The target is a putative 4-hydroxy-4-methyl-2-oxoglutarate aldolase from Alphaproteobacteria.

Target sequence: MNDLTARLAGCYAAIIHDVMRAEGFRNFLLPSSIRLVEPKTRLAGPVWTVEGHVDESADAHETLLEWTGVLSRAKPGHITVCQPHTHDIALMGELSSETLKLRGVLGYVVDGPARDVQQTMEQGFPLACTHFTPKDIVGRWLPHAFGEPIHIGDVRISSGDYLLADMDGICILPKDHAADIVLAAETAVGTENKVRTSILEGMDPQEAYRRYGKF

Starting minibinder sequence: SKAKREVEKLDKKFHQELYNIRAAARARGEDLKSPEGRERLREVEQKAARRHARKIQKVLDAQ

In silico complex, binder last:
Amino acid sequence: MNDLTARLAGCYAAIIHDVMRAEGFRNFLLPSSIRLVEPKTRLAGPVWTVEGHVDESADAHETLLEWTGVLSRAKPGHITVCQPHTHDIALMGELSSETLKLRGVLGYVVDGPARDVQQTMEQGFPLACTHFTPKDIVGRWLPHAFGEPIHIGDVRISSGDYLLADMDGICILPKDHAADIVLAAETAVGTENKVRTSILEGMDPQEAYRRYGKF
Amino acid sequence: SKAKREVEKLDKKFHQELYNIRAAARARGEDLKSPEGRERLREVEQKAARRHARKIQKVLDAQ
């Protein structure tokens, strides 16, 4: 488990995408609106899912008790991925991100906005979201599922799937194929290095492509 | 797209289902502030979420 996370962290989203496309995978790239807030951050690891919904009949105590339950249930060594079914309220803030970091969570990815983003960047906790708002969840939102499959855009995400995020985007690697995808990506990087060496030595780019079958 | 519109319809129905589940629990007098009440409610909601995820996947597989 730890070895695959470390190997995946050595890859990059574009190579993971290319390998997955070539192997016939579909619907594995999260919507482009979901981006790491610190573009130089790289995030890799197994996924733990959270799903929730708007419920404006909730009071402040109920909301905060249930939200802290999200933090308590988050899996160490995993990336928490949240489908909140709303883009109107922040599903991450400073104390929550610090709490997740202290509990060993690798990062947080949400199909929705966040707040306190500057403070979260300063913590060094990886965060991906669609946009920013100061509007909180109090009296507005409740979780309903933990660890169950979710959908973000056309991507199905199961707990234990792997995630790789960088500046280019966010790929979901199905758990049953993640090791094979990472191995193929590592191999493809090796071939790219041969192409790079040939270009540095003056080879014509079309000749390099013909020789290695890659560019 | 047709698939995107169908997913949106399923999402809307799912949100209504969750609201109805909570409303029914409250109408029965369940204490949703207690750990026991929340756990019972969560079990029902998770079952609905699993059904919803299967419906979404069926739409995506058909495109």
């Amino acid at each position: 488990m730890n070895d695959l996370t470390a190997r995946l962290a050595g890859c990059y989203a574009a190579i993971i995408h290319d390998v997955m496309r070539a192997e016939g995978f579909r619907n594995f790239l999260l919507p482009s609106s979901i981006r790491l807030v610190e573009p130089k951050t790289r995030l890799a690891g197994p996924v733990w899912t959270v799903e929730g919904h708007v419920d404006e009949s909730a009071d402040a105590h109920e909301t905060l008790l249930e939200w802290t339950g999200v933090l308590s249930r988050a899996k160490p060594g995993h990336i928490t991925v949240c489908q909140p079914h709303t883009h109107d309220i922040a599903l991450m803030g400073e104390l929550s991100s610090e709490t997740l970091k202290l509990r060993g969570v690798l990062g947080y990815v949400v199909d929705g906005p966040a707040r306190d983003v500057q403070q979260t960047m300063e913590q060094g906790f990886p965060l991906a979201c669609t946009h920013f708002t100061p509007k909180d969840i109090v009296g507005r939102w409740l979780p309903h599922a933990f660890g169950e499959p979710i959908h973000i855009g056309d991507v199905r995400i199961s707990s234990g799937d792997y995630l790789l995020a960088d500046m280019d985007g966010i790929c979901i690697l199905p758990k049953d194929h993640a090791a094979d995808i990472v191995l193929a990506a590592e191999t493809a990087v090796g071939t790219e290095n041969k192409v790079r060496t040939s270009i540095l030595e003056g080879m014509d780019p079309q000749e390099a492509y013909r020789r290695y079958g890659k560019f | 797209s047709k698939a995107k519109r169908e997913v949106e319809k399923l999402d809307k129905k799912f949100h209504q289902e969750l609201y109805n589940i909570r409303a029914a629990a409250r109408a029965r007098g369940e204490d949703l502030k207690s750990p026991e009440g929340r756990e019972r409610l969560r079990e029902v909601e998770q079952k609905a979420a699993r059904r919803h995820a299967r419906k979404i996947q069926k739409v995506l597989d058909a495109q």

None of these binders has been made or assayed; all structures and effects on binding are predictions.

In the first trial, it seems that R42W and A49F, placed together in the starting design, are strongly unfavorable to predicted binding. Both lie in the binder's second helix. R42 forms a salt bridge with target E66 and rests against F146, near the like-charged R73, while binder A49 only grazes target E51, H144 and A145. The variant cannot be placed reliably on the target. The bulky rings may crowd the interface, but their effects cannot be separated. The starting design remains the parent, the best design so far, on which the next trial builds.

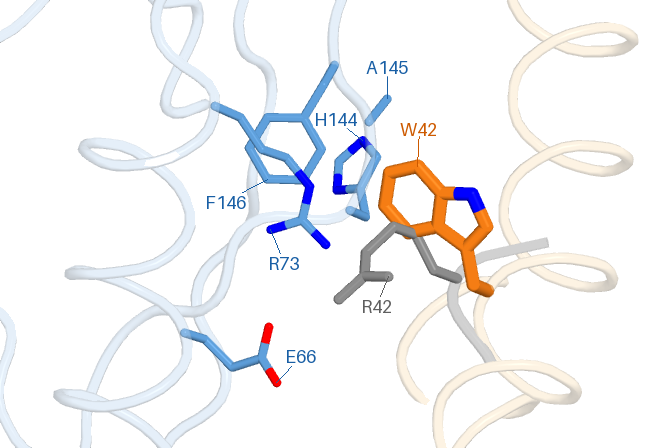
R42W with target E66, R73 and F146, showing the old side chain in gray, the new one in orange and target residues in blue. In every panel, a dashed line is a polar contact in that particular model; only those that persist from model to model count as bonds in the text.

The E45D substitution is predicted to compromise affinity for the target. In the parent, E45 of the second helix lies against target H144; with aspartate, the binding mode becomes uncertain. Aspartate keeps the negative charge but holds it closer to the backbone, where it may be harder to accommodate.

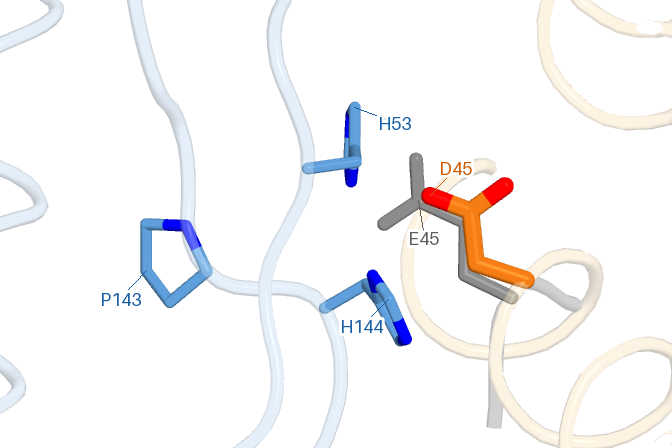
E45D with target H53, P143 and H144.

L18R is annotated as strongly affinity-reducing in the prediction. L18, in the binder's first helix, nestles against target H53 and H144, and the variant gives no dependable complex. A compact nonpolar side chain probably suits these rings better than a long, charged one.

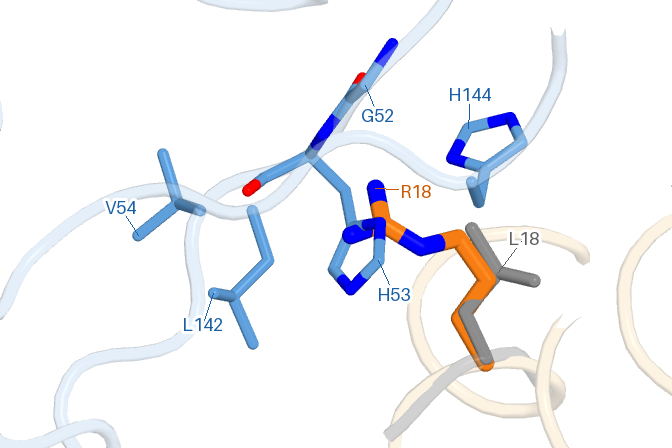
L18R, overlaid on the parent's pose, with target H53, L142 and H144.

It seems that R38H, when placed in the parent, is unfavorable to predicted binding. From the second helix, R38 lies along target L65 and E66 and forms a salt bridge with the latter. The variant's placement is unresolved, but histidine, shorter and mostly neutral, is unlikely to preserve that pairing.

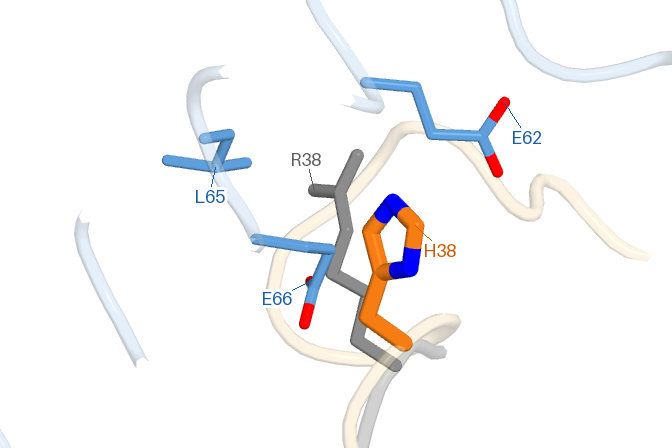
R38H with target E62, L65 and E66.

The A49L substitution severely compromises computed affinity. The methyl group of binder A49 just reaches target E51, H144 and A145, and leucine leaves no convincing bound arrangement. Space here is probably tight, a reading that also fits the earlier variant containing A49F.

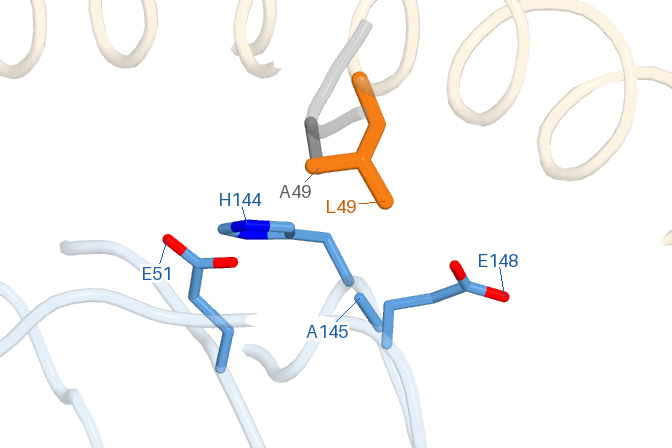
A49L with target E51, H144, A145 and E148.

The pair K33R and I56V is classed as affinity-reducing in the prediction. In the binder's loop, R33 keeps the lysine's salt bridge to target D59 and adds contact with H61. In the second helix, V56 touches target H151 as isoleucine does. These contacts do not explain the loss, and neither substitution can be singled out.

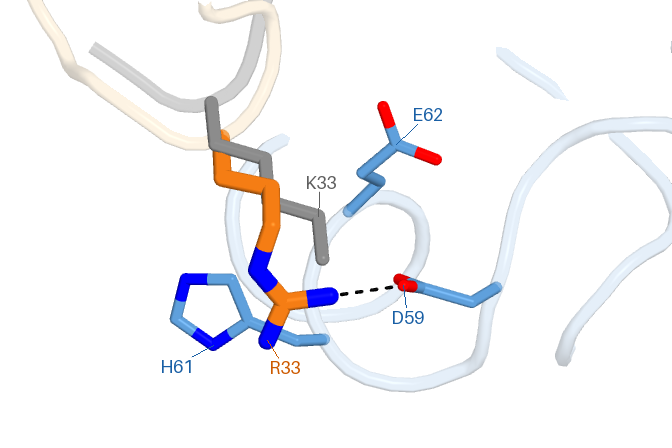
K33R with target D59, H61 and E62.

Together, R22M and R42H appear strongly unfavorable to modelled binding. R22, in the first helix, forms salt bridges with target D55 and E62 and leans on L142. Methionine cannot pair with those acids, and histidine at binder position 42 is a poor replacement partner for target E66. Lost charge pairing could explain why no reliable complex emerges, although each substitution's share is unknown.

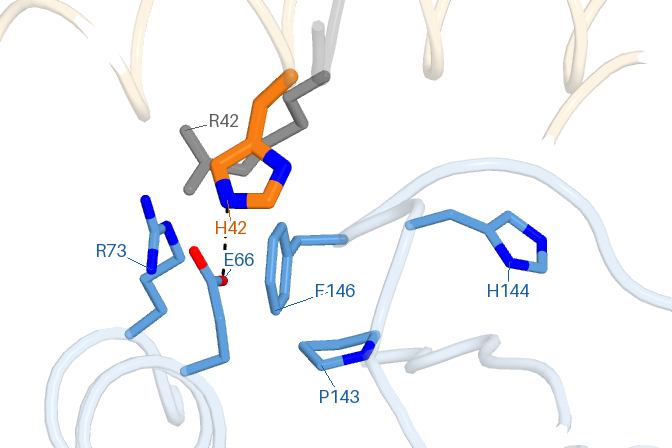
R42H with target E66, R73 and F146.

The K33V and R42M substitutions are jointly predicted to compromise affinity. They remove the positive charges that pair with target D59 and E66, respectively, and the binder's position becomes uncertain. Because the loop and helix change together, this trial does not show how a nonpolar residue at position 42 would fare alone.

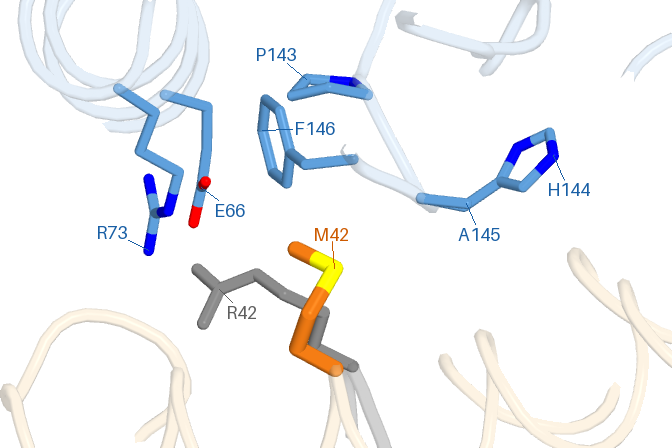
R42M with target E66, R73 and F146.

For E45N with I56V, the predicted annotation is affinity-enhancing. The partners stay the same: binder N45 meets target H144, and binder V56 meets target H151. Asparagine is about the size of the unfavorable aspartate, so a neutral side chain may be what suits position 45. However, neither substitution is tested alone, and the earlier pairing of I56V with K33R does not settle its contribution. Both pass into the new parent.

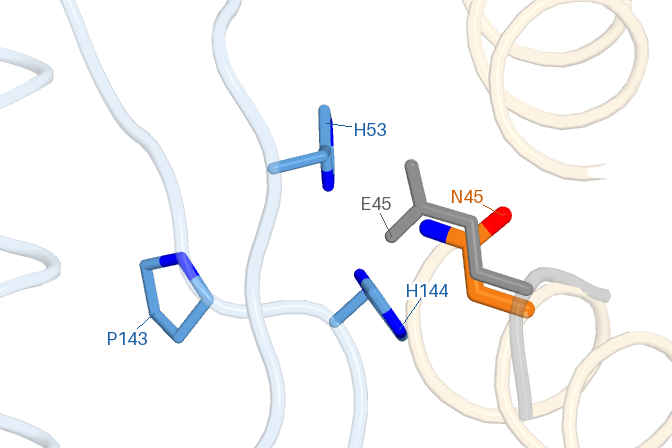
E45N with target H53, P143 and H144.

It seems that F14R, placed in this parent, is strongly favorable to predicted binding. F14, in the first helix, lies against target H144, which arginine only brushes. The new contacts arise elsewhere: binder H15 and Q46 gain hydrogen bonds to the backbone of target V54 and F146, respectively, and binder A53 settles against target P149. Meanwhile, binder H15 loses its packing against target H85, and binder R42 its salt bridge to target E66. Arginine may let the helices seat differently, and its charge may suit the neighborhood of target E51. F14R is carried forward.

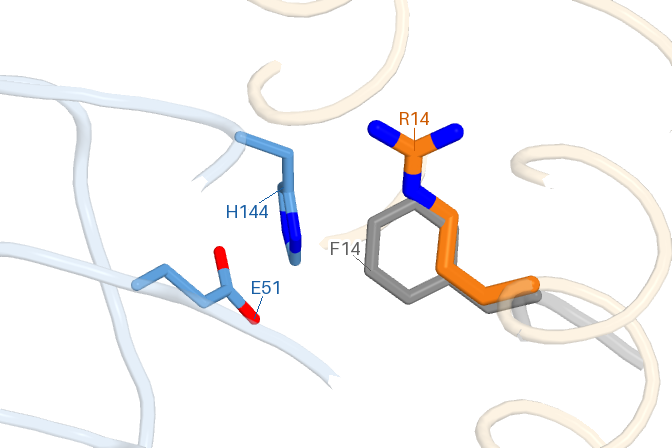
F14R with target E51 and H144.

The R14H substitution compromises predicted affinity. Histidine forms a hydrogen bond with target H144, but binder H15 returns to target H85 and gives up its bond to the V54 backbone. This partial reversal suggests that position 14 matters more for how its neighbor sits than for its own contact. The parent keeps R14.

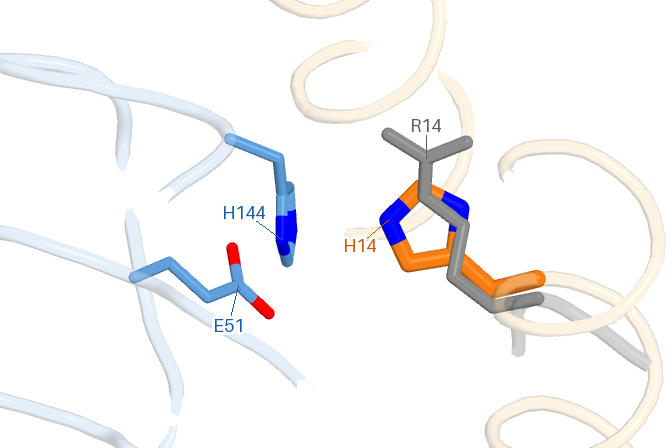
R14H with target E51 and H144.

The computed annotation for A53G is strongly affinity-reducing. A53, in the second helix, presses its methyl group against target P149, and the glycine variant has no well-defined placement. Glycine both removes that group and makes a helix less stable, so either effect could contribute.

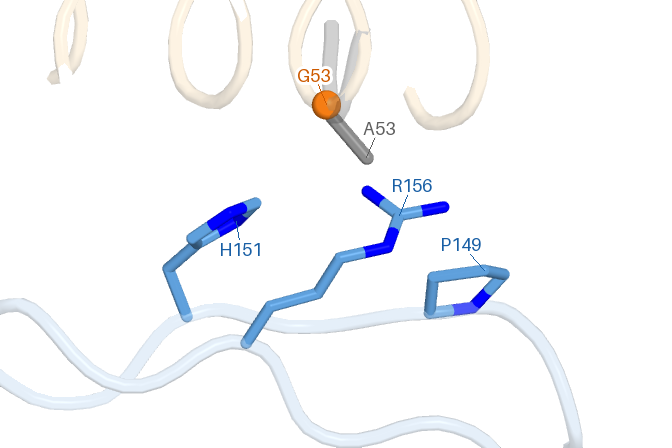
A53G with target P149, H151 and R156.

In the parent, R42L appears favorable to predicted binding. By this stage R42 has no salt bridge to target E66, yet it still sits near the positive charge of target R73. Leucine preserves the contact with target F146 and presumably relieves that repulsion, offering the aromatic ring a purely nonpolar partner. R42L joins the parent.

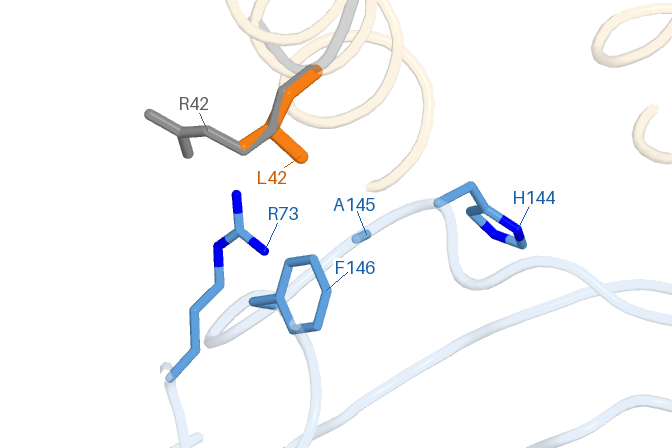
R42L with target R73 and F146.

Combined, L18N and Q57I severely compromise modelled affinity. Binder N18 still touches target H53 and H144 and adds a hydrogen bond to H53. In the second helix, I57 trades the glutamine's hydrogen bond with target H151 for contact with R156. Binder V7 and D11 pick up target H151, while binder H15 leaves target H53 and rests against V54 without its backbone hydrogen bond. The lost bonds and the more polar residue at position 18 may outweigh the additions, but the blame cannot be apportioned.

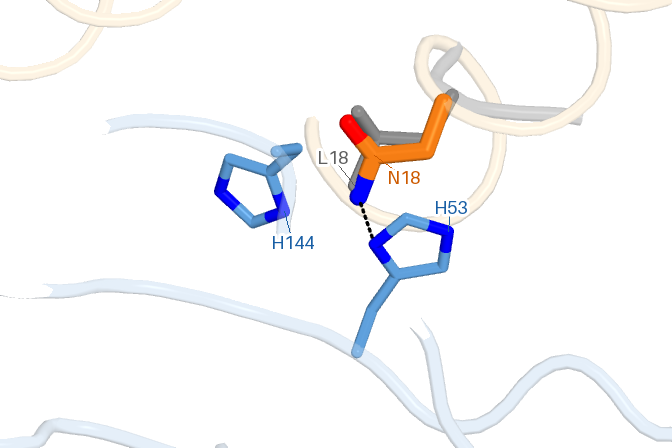
L18N with target H53 and H144.

L42D is classed as strongly affinity-reducing in the prediction. Aspartate gains a salt bridge with target R73 but loses contact with F146, which both arginine and leucine maintain. Covering that ring appears to be worth more than the ion pair, perhaps because a carboxylate is costly to withdraw from water. The parent keeps L42.

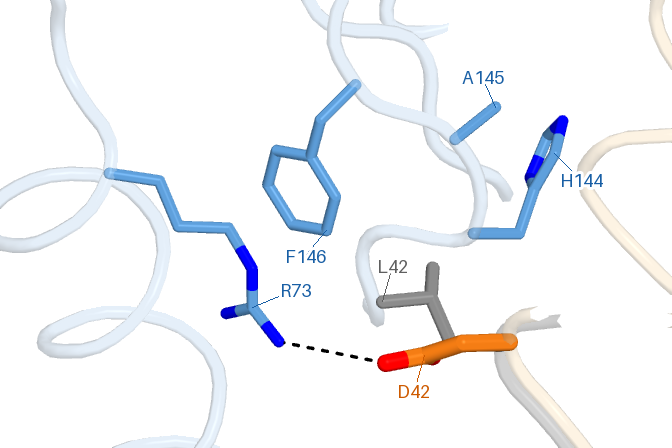
L42D with target R73 and F146.

It seems that L18R, when placed in the current parent, is strongly unfavorable to predicted binding. Arginine keeps the contacts with target H53 and H144 and forms hydrogen bonds to both. Binder H15, however, loses its hold on target H53 and the V54 backbone, as it does in the variant containing L18N. New hydrogen bonds at position 18 apparently do not repay the disturbance to this neighbor, and L18 stays.

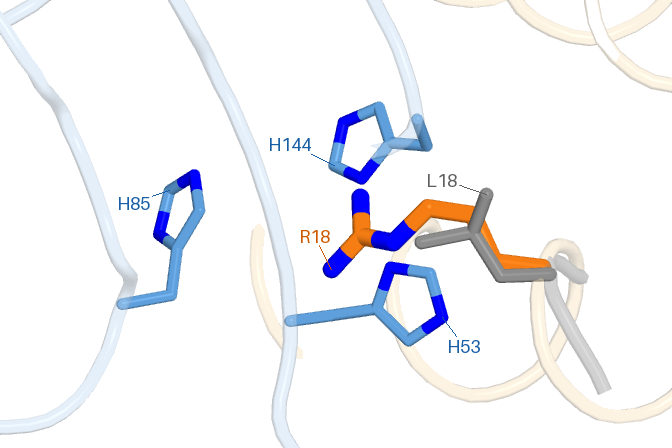
L18R with target H53, H85 and H144.

The V7I substitution is predicted to spare affinity, leaving it about the same. Neither valine nor isoleucine at this first-helix position makes lasting contact with the target, so a conservative exchange plausibly matters little. The parent retains V7.

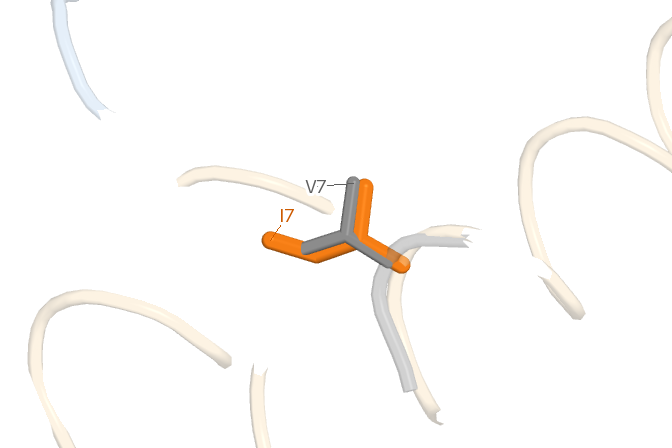
V7I, with no target residue near enough to be drawn.

The best design in the series carries F14R, R42L, E45N and I56V. Its interface is modelled with confidence, and its predicted binding is far better than that of the starting design.

Final sequence: SKAKREVEKLDKKRHQELYNIRAAARARGEDLKSPEGRERLLEVNQKAARRHARKVQKVLDAQ

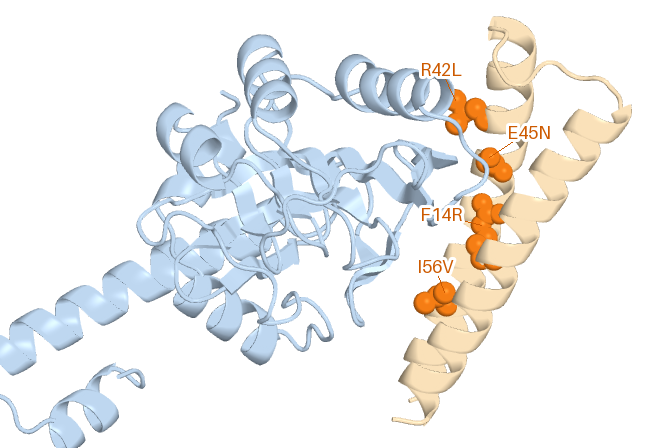
The final complex, with the target in pale blue, the binder in pale orange and the side chains that differ from the start as orange spheres.

Against this target, the predictions favor a binder that combines closely fitting, uncharged side chains with positive charges facing the target's acids. In the first helix, they favor leucine at position 18 against target H53 and H144, and an H15 seated to form a hydrogen bond with the target's V54 backbone. Arginine at position 14 appears to support that arrangement. In the second helix, they favor leucine at 42 against target F146, and alanines at 49 and 53 against target E148 and P149. Asparagine at 45 and valine at 56, facing target H144 and H151, are favored as a pair.

The modelled salt bridges join binder R22 to target D55 and E62, binder K33 to target D59, and binder R38 to target E66, and every variant that replaces one of these binder residues fares worse. Binder R50 pairs with target E148 and binder Q46 bonds to the target's F146 backbone, although no trial tests either.

The predictions disfavor bulk at binder position 49, glycine at 53, aspartate at 42 or 45, histidine in place of arginine at 14 or 38, and arginine at 18. They also argue against adding a hydrogen bond or salt bridge when it costs the contact with target F146 or pulls binder H15 away from its backbone partner.